Design review: a helical minibinder against a bacterial DNA-repair methyltransferase

The binder covers a patch of the target built from strands, the loops beside them and two helices, where hydrophobic residues sit among charged ones. The target is methylated-DNA--protein-cysteine methyltransferase from Bacillota, an enzyme that repairs alkylated DNA by moving the alkyl group onto one of its own cysteines. The binder is a 66-residue protein with three helices. The structures and the verdicts on binding below are all computed, and no experiment stands behind them.

Target sequence: MIYFRRVATPLGIFLVASSEKGVCRVGLPGEDEGGFTEELERIYGKSYILDEDACSIKNPFNDKLREELMGYFEGGLREFTVPLDLRGTRFQRMVWREVLKIPYGRVKSYGQIAKALGKPGAARAVGMANNKNPLPILVPCHRVVGCDGSLVGYGGGLNLKKFLLKLEGVKFSGERCIIDEVS

Starting binder sequence: MSEEERFEEIMERYLRRMFGDNPERARGFARIMRESIKNDPELRRLFVTLFARAASLYLRRRRRRR

Structure prediction before any mutation:
Amino acid sequence: MIYFRRVATPLGIFLVASSEKGVCRVGLPGEDEGGFTEELERIYGKSYILDEDACSIKNPFNDKLREELMGYFEGGLREFTVPLDLRGTRFQRMVWREVLKIPYGRVKSYGQIAKALGKPGAARAVGMANNKNPLPILVPCHRVVGCDGSLVGYGGGLNLKKFLLKLEGVKFSGERCIIDEVS
Amino acid sequence: MSEEERFEEIMERYLRRMFGDNPERARGFARIMRESIKNDPELRRLFVTLFARAASLYLRRRRRRR
């Protein structure tokens, strides 16, 4: 059973979905709800999708994620602790686990992630896996940037990526973030 | 009305509607939003769109739940 709900945040309405194992999908503000639910139905089957806002049944992971998202946008929460149900290819999961290691307020390049995986020639493949991240914010794909500090791409658009990095205290020179160990 | 004054009105209306029961939280995020949109009209327009959409969806849900 997949439980989804709408979560009001200072940034707007997130779409969140959890299985019995953990949070399995997040839709950034501005994502079309019809498209979000259609994808859940395609992956999990229509009869297995439950809209928490249409009934009284709640998944505790969605409630915990709501609290943690609020803490994140207020600047008080630096690490998400809600369990994650990450589904993807082995390579995608390897990439996402390395991305999870990037601390709040820090960035890494696609090449640095590839090197950490023991695959120093795989920066482009890392970028593709990063772009397929089902759990934006929680798996902090917005913290992965070009080696020159360029933002390159983001599922919610580059303006949102820039905002998230600024929220976390990452410094910018024009449209390029400054890559360093300390901010 | 300037674009910045319009943003303030829309943002404050959204934050009051969604977080009016916790004014300190709303005030803190308003400060972060203002800082983020300084000299960034594209980001300001994005947030206006997101706030308007969220408010509309929230009102429809309350009527359905009665």

In the starting model, binder helix 1 lays Y14, L15 and F19 against the target's A8, T9, P10 and M70. Helix 2 brings F29 to the target's L11, F73 and F163, and pairs R25 with E74. Helix 3 runs L43, L46, F47, L50 and A54 along the target's N159, L160, F163, P29 and I13, and R61 sits near both R6 and D53. Each step below changes two binder residues in the reference, the best design so far, which at first is the starting binder.

Step 1. The substitutions are E42K and R61L, both on helix 3. The variant's predicted affinity for the target increases, and it becomes the reference. R61 forms a salt bridge with the target's D53 but also sits close to R6, which carries the same charge. L61 still packs on both residues without any charge of its own. K42 touches the target's N159 as lightly as E42 does. Relief from the repulsion at R6 may outweigh the lost salt bridge, though the pair is not separated.

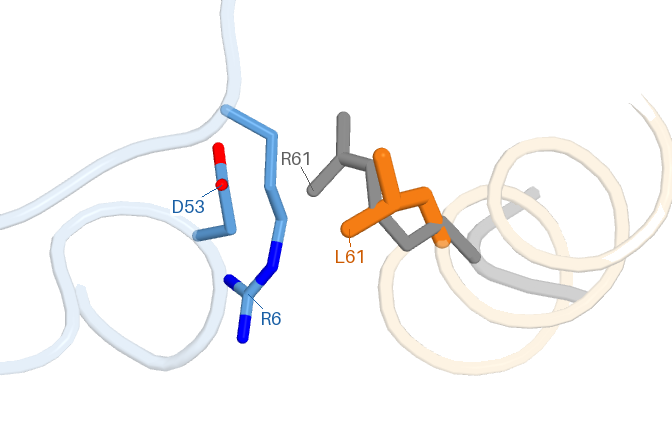
Close-up of R61L, with the old side chain in gray, the new one in orange and the target's R6 and D53 in blue. The close-ups each come from a single predicted structure, whose polar contacts are dashed; the text follows the consensus of the predictions, so the two can differ.

Step 2. The substitutions are F47Y and L50M, on the same helix. This variant of the binder is predicted to lose a great deal of affinity, and the reference stays. In the reference, F47 packs on the target's L11 and F163, and L50 on L11 and P29. The variant's model gives no trustworthy placement, so there are no new contacts to compare. The hydroxyl of Y47 may sit poorly among hydrophobic neighbors, but the loss could equally come from M50.

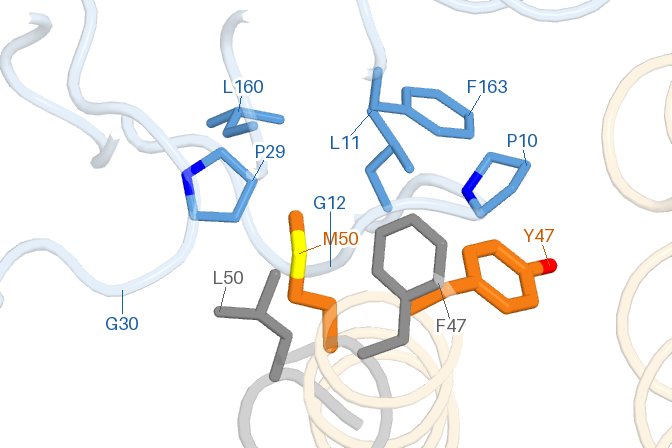
Close-up of L50M and F47Y near the target's P10, L11, G12, P29, G30, L160 and F163.

Step 3. The substitutions are F29A on helix 2 and L43V on helix 3. Together they seem to hurt binding badly, according to the prediction, and are not kept. F29 packs on the target's P10, F73 and E74, while L43 packs on N159 and F163. The model no longer settles on a binding position. Both new side chains are smaller, so a likely reason is that they leave contacts unfilled.

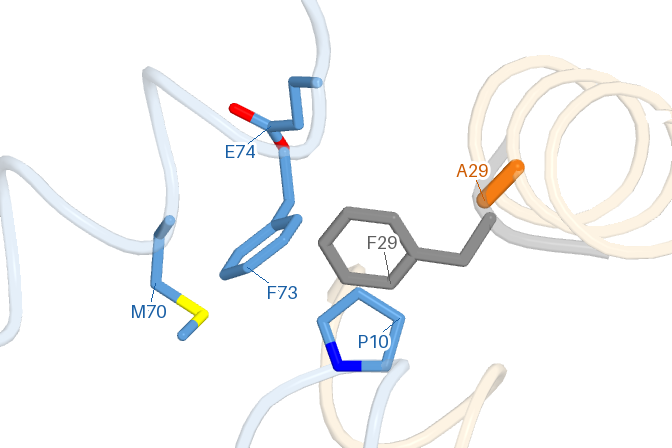
Close-up of F29A, laid onto the reference pose, with the target's P10, M70, F73 and E74.

Step 4. The substitutions are F29M and R64V. The sequence containing them is predicted to bind the target much more loosely, so the reference is unchanged. M29 is hydrophobic and far larger than alanine, but it lacks the aromatic ring that F29 sets against the target's P10 and F73. R64, near the end of helix 3, lies close to the target's R6, so removing its charge might have been expected to help. The loss of the ring is the likelier cause, though the model offers no reliable interface to check.

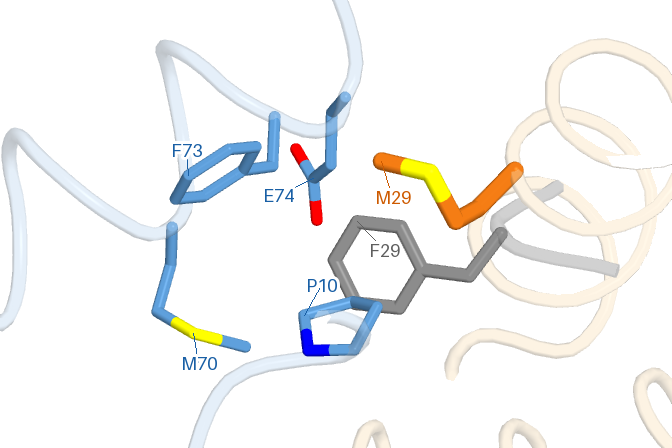
Close-up of F29M beside the target's P10, M70, F73 and E74.

Step 5. The substitutions are L50F and L57E, both on helix 3. The variant's predicted affinity for the target decreases sharply, and the reference stands. L50 packs on the target's L11 and P29, and L57 on R6 and I13. Neither replacement can be placed with confidence. E57 could in principle attract R6, but it also puts a charge where leucine meets I13, which may cost more. The bulkier F50 may add to the trouble.

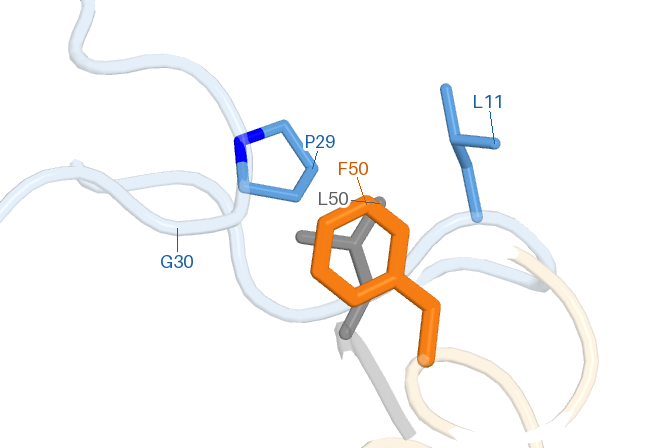
Close-up of L50F beside the target's L11, P29 and G30.

Step 6. The substitutions are D40S, in the loop before helix 3, and K42Q, near that helix's start. This variant is predicted to lose much of its affinity, and both changes are dropped. D40 forms a salt bridge with the target's K162, while K42 makes only slight contact with N159. Serine carries no charge and cannot replace that salt bridge, which is the more probable reason for the loss. The model yields no dependable pose to confirm it.

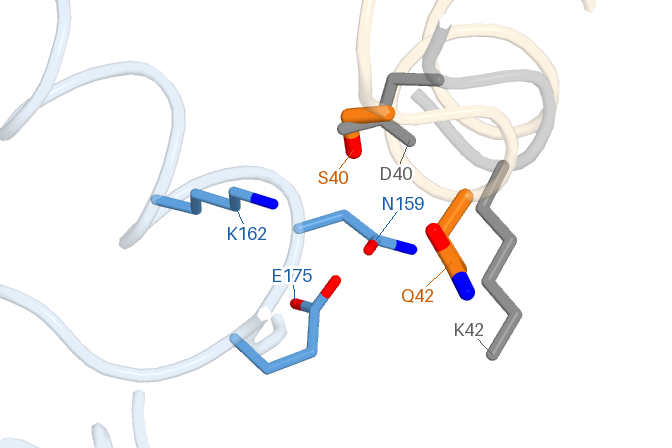
Close-up of D40S and K42Q, laid onto the reference pose, with the target's N159, K162 and E175.

Step 7. The substitutions are L46Q and R60E, on helix 3. As a pair they seem to hurt binding severely in the prediction, and the reference is kept. L46 packs on the target's N159 and L160, and R60 forms a salt bridge with E33. E60 would face E33 with the same charge, so repulsion probably contributes. Q46 also gives up a hydrophobic side chain, and the two effects cannot be told apart.

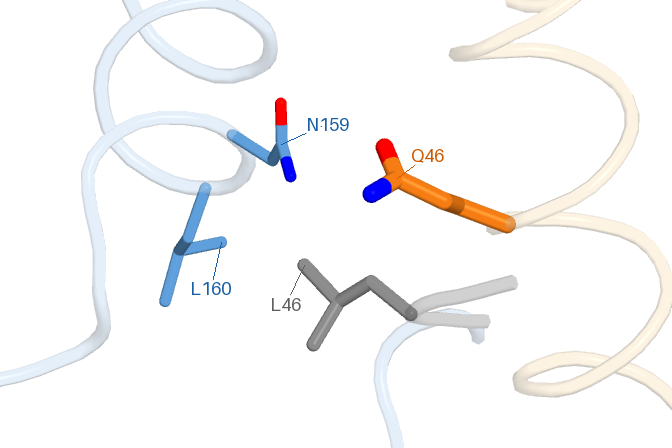
Close-up of L46Q beside the target's N159 and L160.

Step 8. The substitutions are L43F and L57F. The sequence containing both is predicted to bind the target far more loosely, and the reference does not change. L43 touches the target's N159 and F163; L57 touches R6 and I13. Both replacements stay hydrophobic, so polarity is not the issue. Their extra bulk may be, but the binding position is too uncertain to show which one fails to fit.

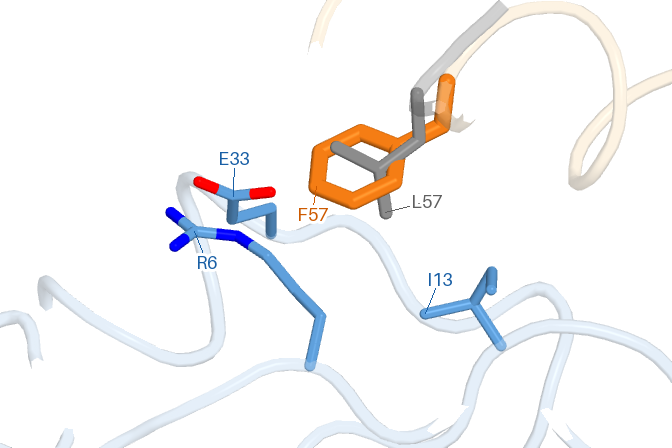
Close-up of L57F, laid onto the reference pose, with the target's R6, I13 and E33.

Step 9. The substitutions are L15N on helix 1 and E35F on helix 2. The variant's affinity for the target is predicted to decrease greatly, and neither is carried forward. L15 packs on the target's P10, and E35 only grazes K166. Asparagine is polar, a poor match for the proline that leucine covers, and this is the simpler explanation. F35 also removes a negative charge near a lysine, and no settled pose remains to weigh the two.

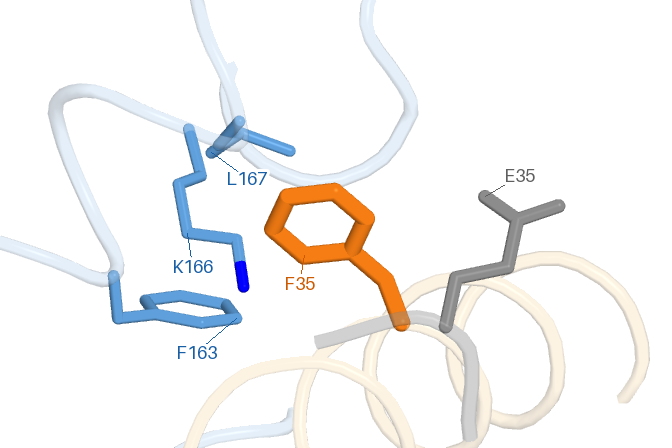
Close-up of E35F, laid onto the reference pose, with the target's F163, K166 and L167.

Step 10. The substitutions are A54P and L57W, on helix 3. This variant of the binder is predicted to lose affinity heavily, and the reference remains. A54 packs on the target's G12 and I13, one helical turn from L57, which covers R6 and I13. Proline is badly suited to the middle of a helix, so A54P may disturb the binder itself. The much larger W57 may also crowd the site, and the model places neither reliably.

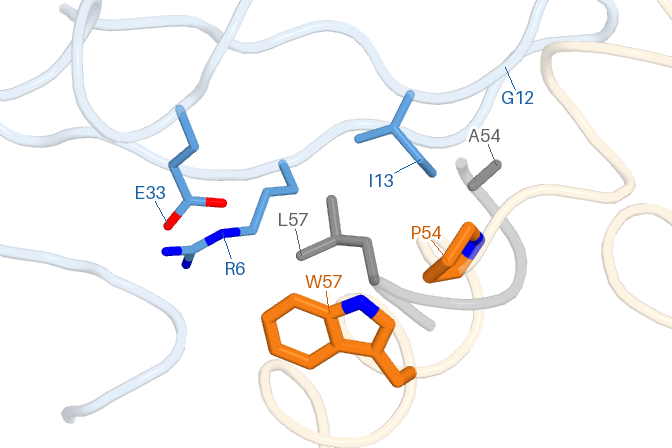
Close-up of L57W and A54P, laid onto the reference pose, with the target's R6, G12, I13 and E33.

Step 11. The substitutions are F29L and L57E. The pair seems to hurt binding strongly, as computed, and is set aside. L29 keeps a hydrophobic side chain but loses the aromatic ring next to the target's P10, F73 and E74. E57 again puts a charge beside I13. Either could account for the drop, and with no firm pose the contacts cannot divide the blame.

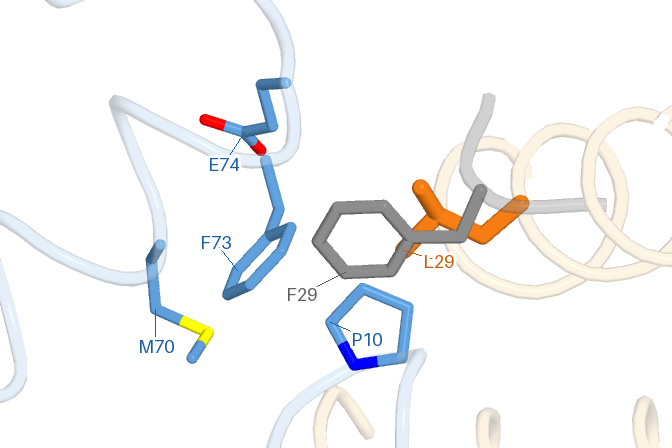
Close-up of F29L, laid onto the reference pose, with the target's P10, M70, F73 and E74.

Step 12. The substitutions are L50H and R64A. The sequence containing them is predicted to bind the target much more loosely, leaving the reference as it is. H50 replaces a hydrophobic side chain that packs on the target's L11 and P29 with a polar ring. A64 removes a positive charge close to the target's R6, which by itself would be expected to ease repulsion. The known contacts do not settle which change does the damage.

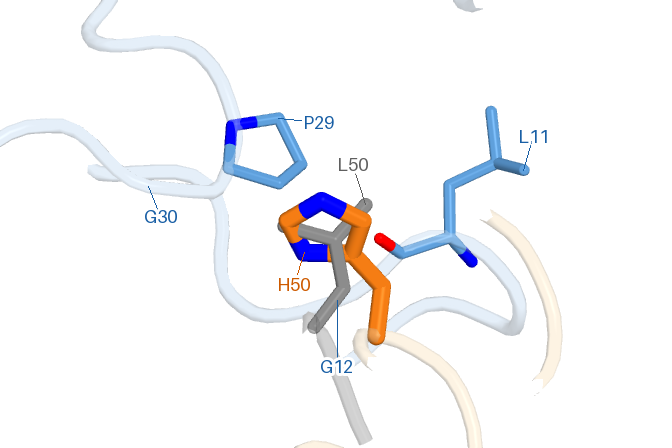
Close-up of L50H beside the target's L11, G12, P29 and G30.

Step 13. The substitutions are M18V on helix 1 and L46Y on helix 3. The variant's predicted affinity for the target increases, and it becomes the new reference. M18 packs on the target's A8, whereas V18 reaches T9, P10 and M70. Y46 keeps the contacts of L46 with N159 and L160. Nearby, Y14 gains G12, F19 trades A8 and T9 for E74, F29 gains F163, and R25 loses M70. The wider contact of V18 is a plausible source of the gain, but L46Y is not tested apart from it.

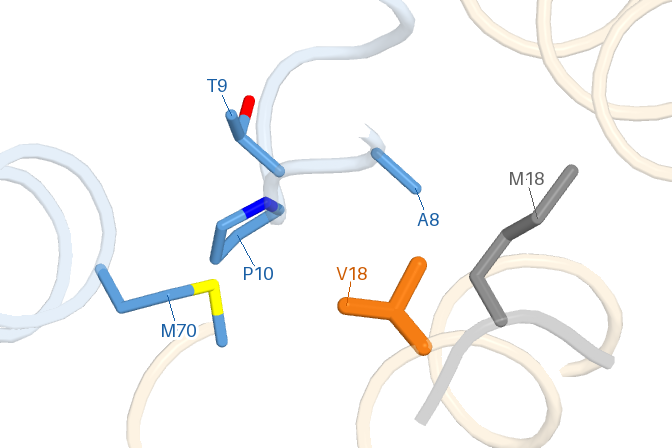
Close-up of M18V beside the target's A8, T9, P10 and M70.

Step 14. The substitutions are Y14F on helix 1 and R53Q on helix 3. This variant is predicted to lose affinity, plainly though not drastically, and the reference stays. The side chain of Y14 hydrogen-bonds to the backbone of the target's T9 and G12; F14 keeps only its packing on P10. R53 bonds to the backbone of G30, and Q53 holds no steady contact. Phenylalanine has no hydroxyl, so losing those bonds likely matters, alongside the loss at G30. R25 packs on M70 and E74 in this model, which does not make up the difference.

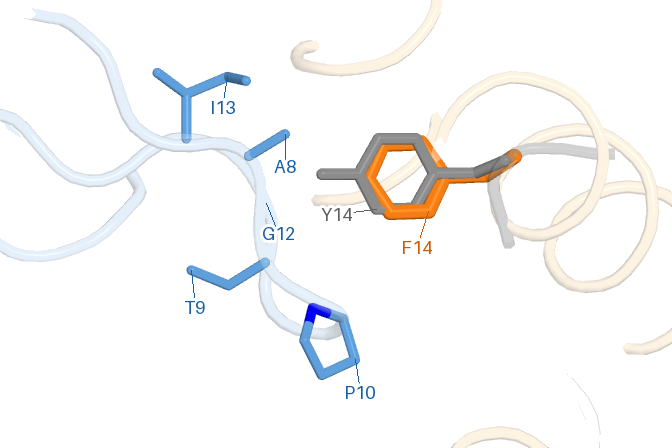
Close-up of Y14F beside the target's A8, T9, P10, G12 and I13.

Step 15. The substitutions are L43M and Y58L, both on helix 3. Together they seem to help binding, by prediction, and they are carried forward. L43 packs only on the target's N159, while M43 also reaches K162 and F163. L58 keeps the contact with I13 and gives up the one with A8. Elsewhere, R25 gains E74 and F29 gains L11, while V18 loses P10 and S36 loses F163. Methionine's longer side chain may explain the added reach at position 43, though the share due to Y58L is unknown.

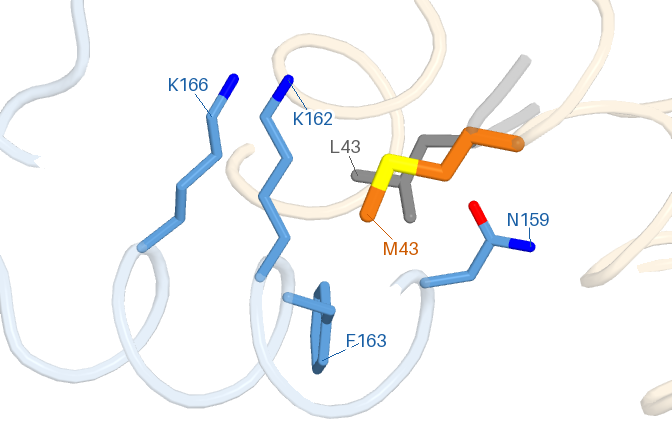
Close-up of L43M beside the target's N159, K162, F163 and K166.

Step 16. The substitutions are I32R on helix 2 and L50H on helix 3. The sequence containing them is predicted to bind the target more loosely, and the reference is retained. I32 packs on the target's K166 and L167; R32 keeps L167, adds E74, and hydrogen-bonds to the backbone of F73 and L167. H50 bonds to the backbone of L11 but no longer packs on P29. Other contacts slip too: R25 loses E74, F29 loses L11 and F47 loses N159. The new polar contacts apparently do not repay the hydrophobic ones given up.

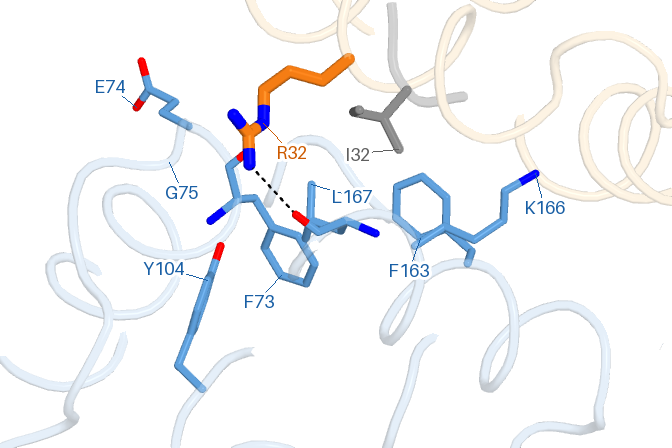
Close-up of I32R beside the target's F73, E74, G75, Y104, F163, K166 and L167.

The best design overall is therefore the reference from step 15, which carries M18V, E42K, L43M, L46Y, Y58L and R61L. It is predicted to bind far better than the starting binder.

Final binder sequence: MSEEERFEEIMERYLRRVFGDNPERARGFARIMRESIKNDPKMRRYFVTLFARAASLLLRLRRRRR

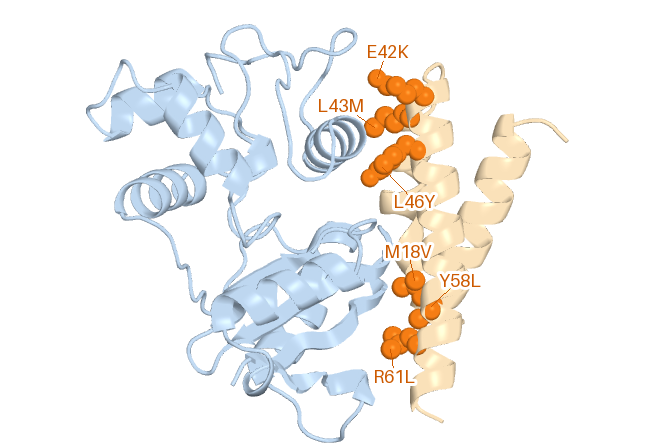
The whole final complex, with the target in pale blue, the binder in pale orange and the side chains that differ from the start as orange spheres.

What this target wants from a binder, as far as the predictions show, is a hydrophobic core with well-placed charges. Position 29 carries much of it: F29 meets P10, L11, F73 and F163, and alanine, methionine and leucine all do badly there, each alongside another change. The predictions favor keeping that aromatic ring. They also favor leucine at 50 and 57, since every replacement tried accompanies a loss, and a hydrophobic side chain at 15. Position 43 appears to suit methionine, while valine and phenylalanine appear in failed pairs. Position 46 accepts tyrosine, and valine at 18 belongs to an improved pair.

Polar groups seem to earn their place where they have a definite partner. Y14 bonds to the backbone of T9 and G12, D40 pairs with K162, and R25 pairs with E74, although R25 itself is never varied. Near R6 the picture is mixed: leucine at 61 accompanies a gain, yet both attempts to neutralize R64 sit in failed pairs. In the final model R64 also pairs with D51, a reason to leave it alone.

The predictions advise against polar or charged replacements in the hydrophobic contacts, extra bulk at 57, proline within helix 3, and a negative charge facing E33. Because every step changes two residues, these remain leanings, and testing the substitutions singly would sharpen them.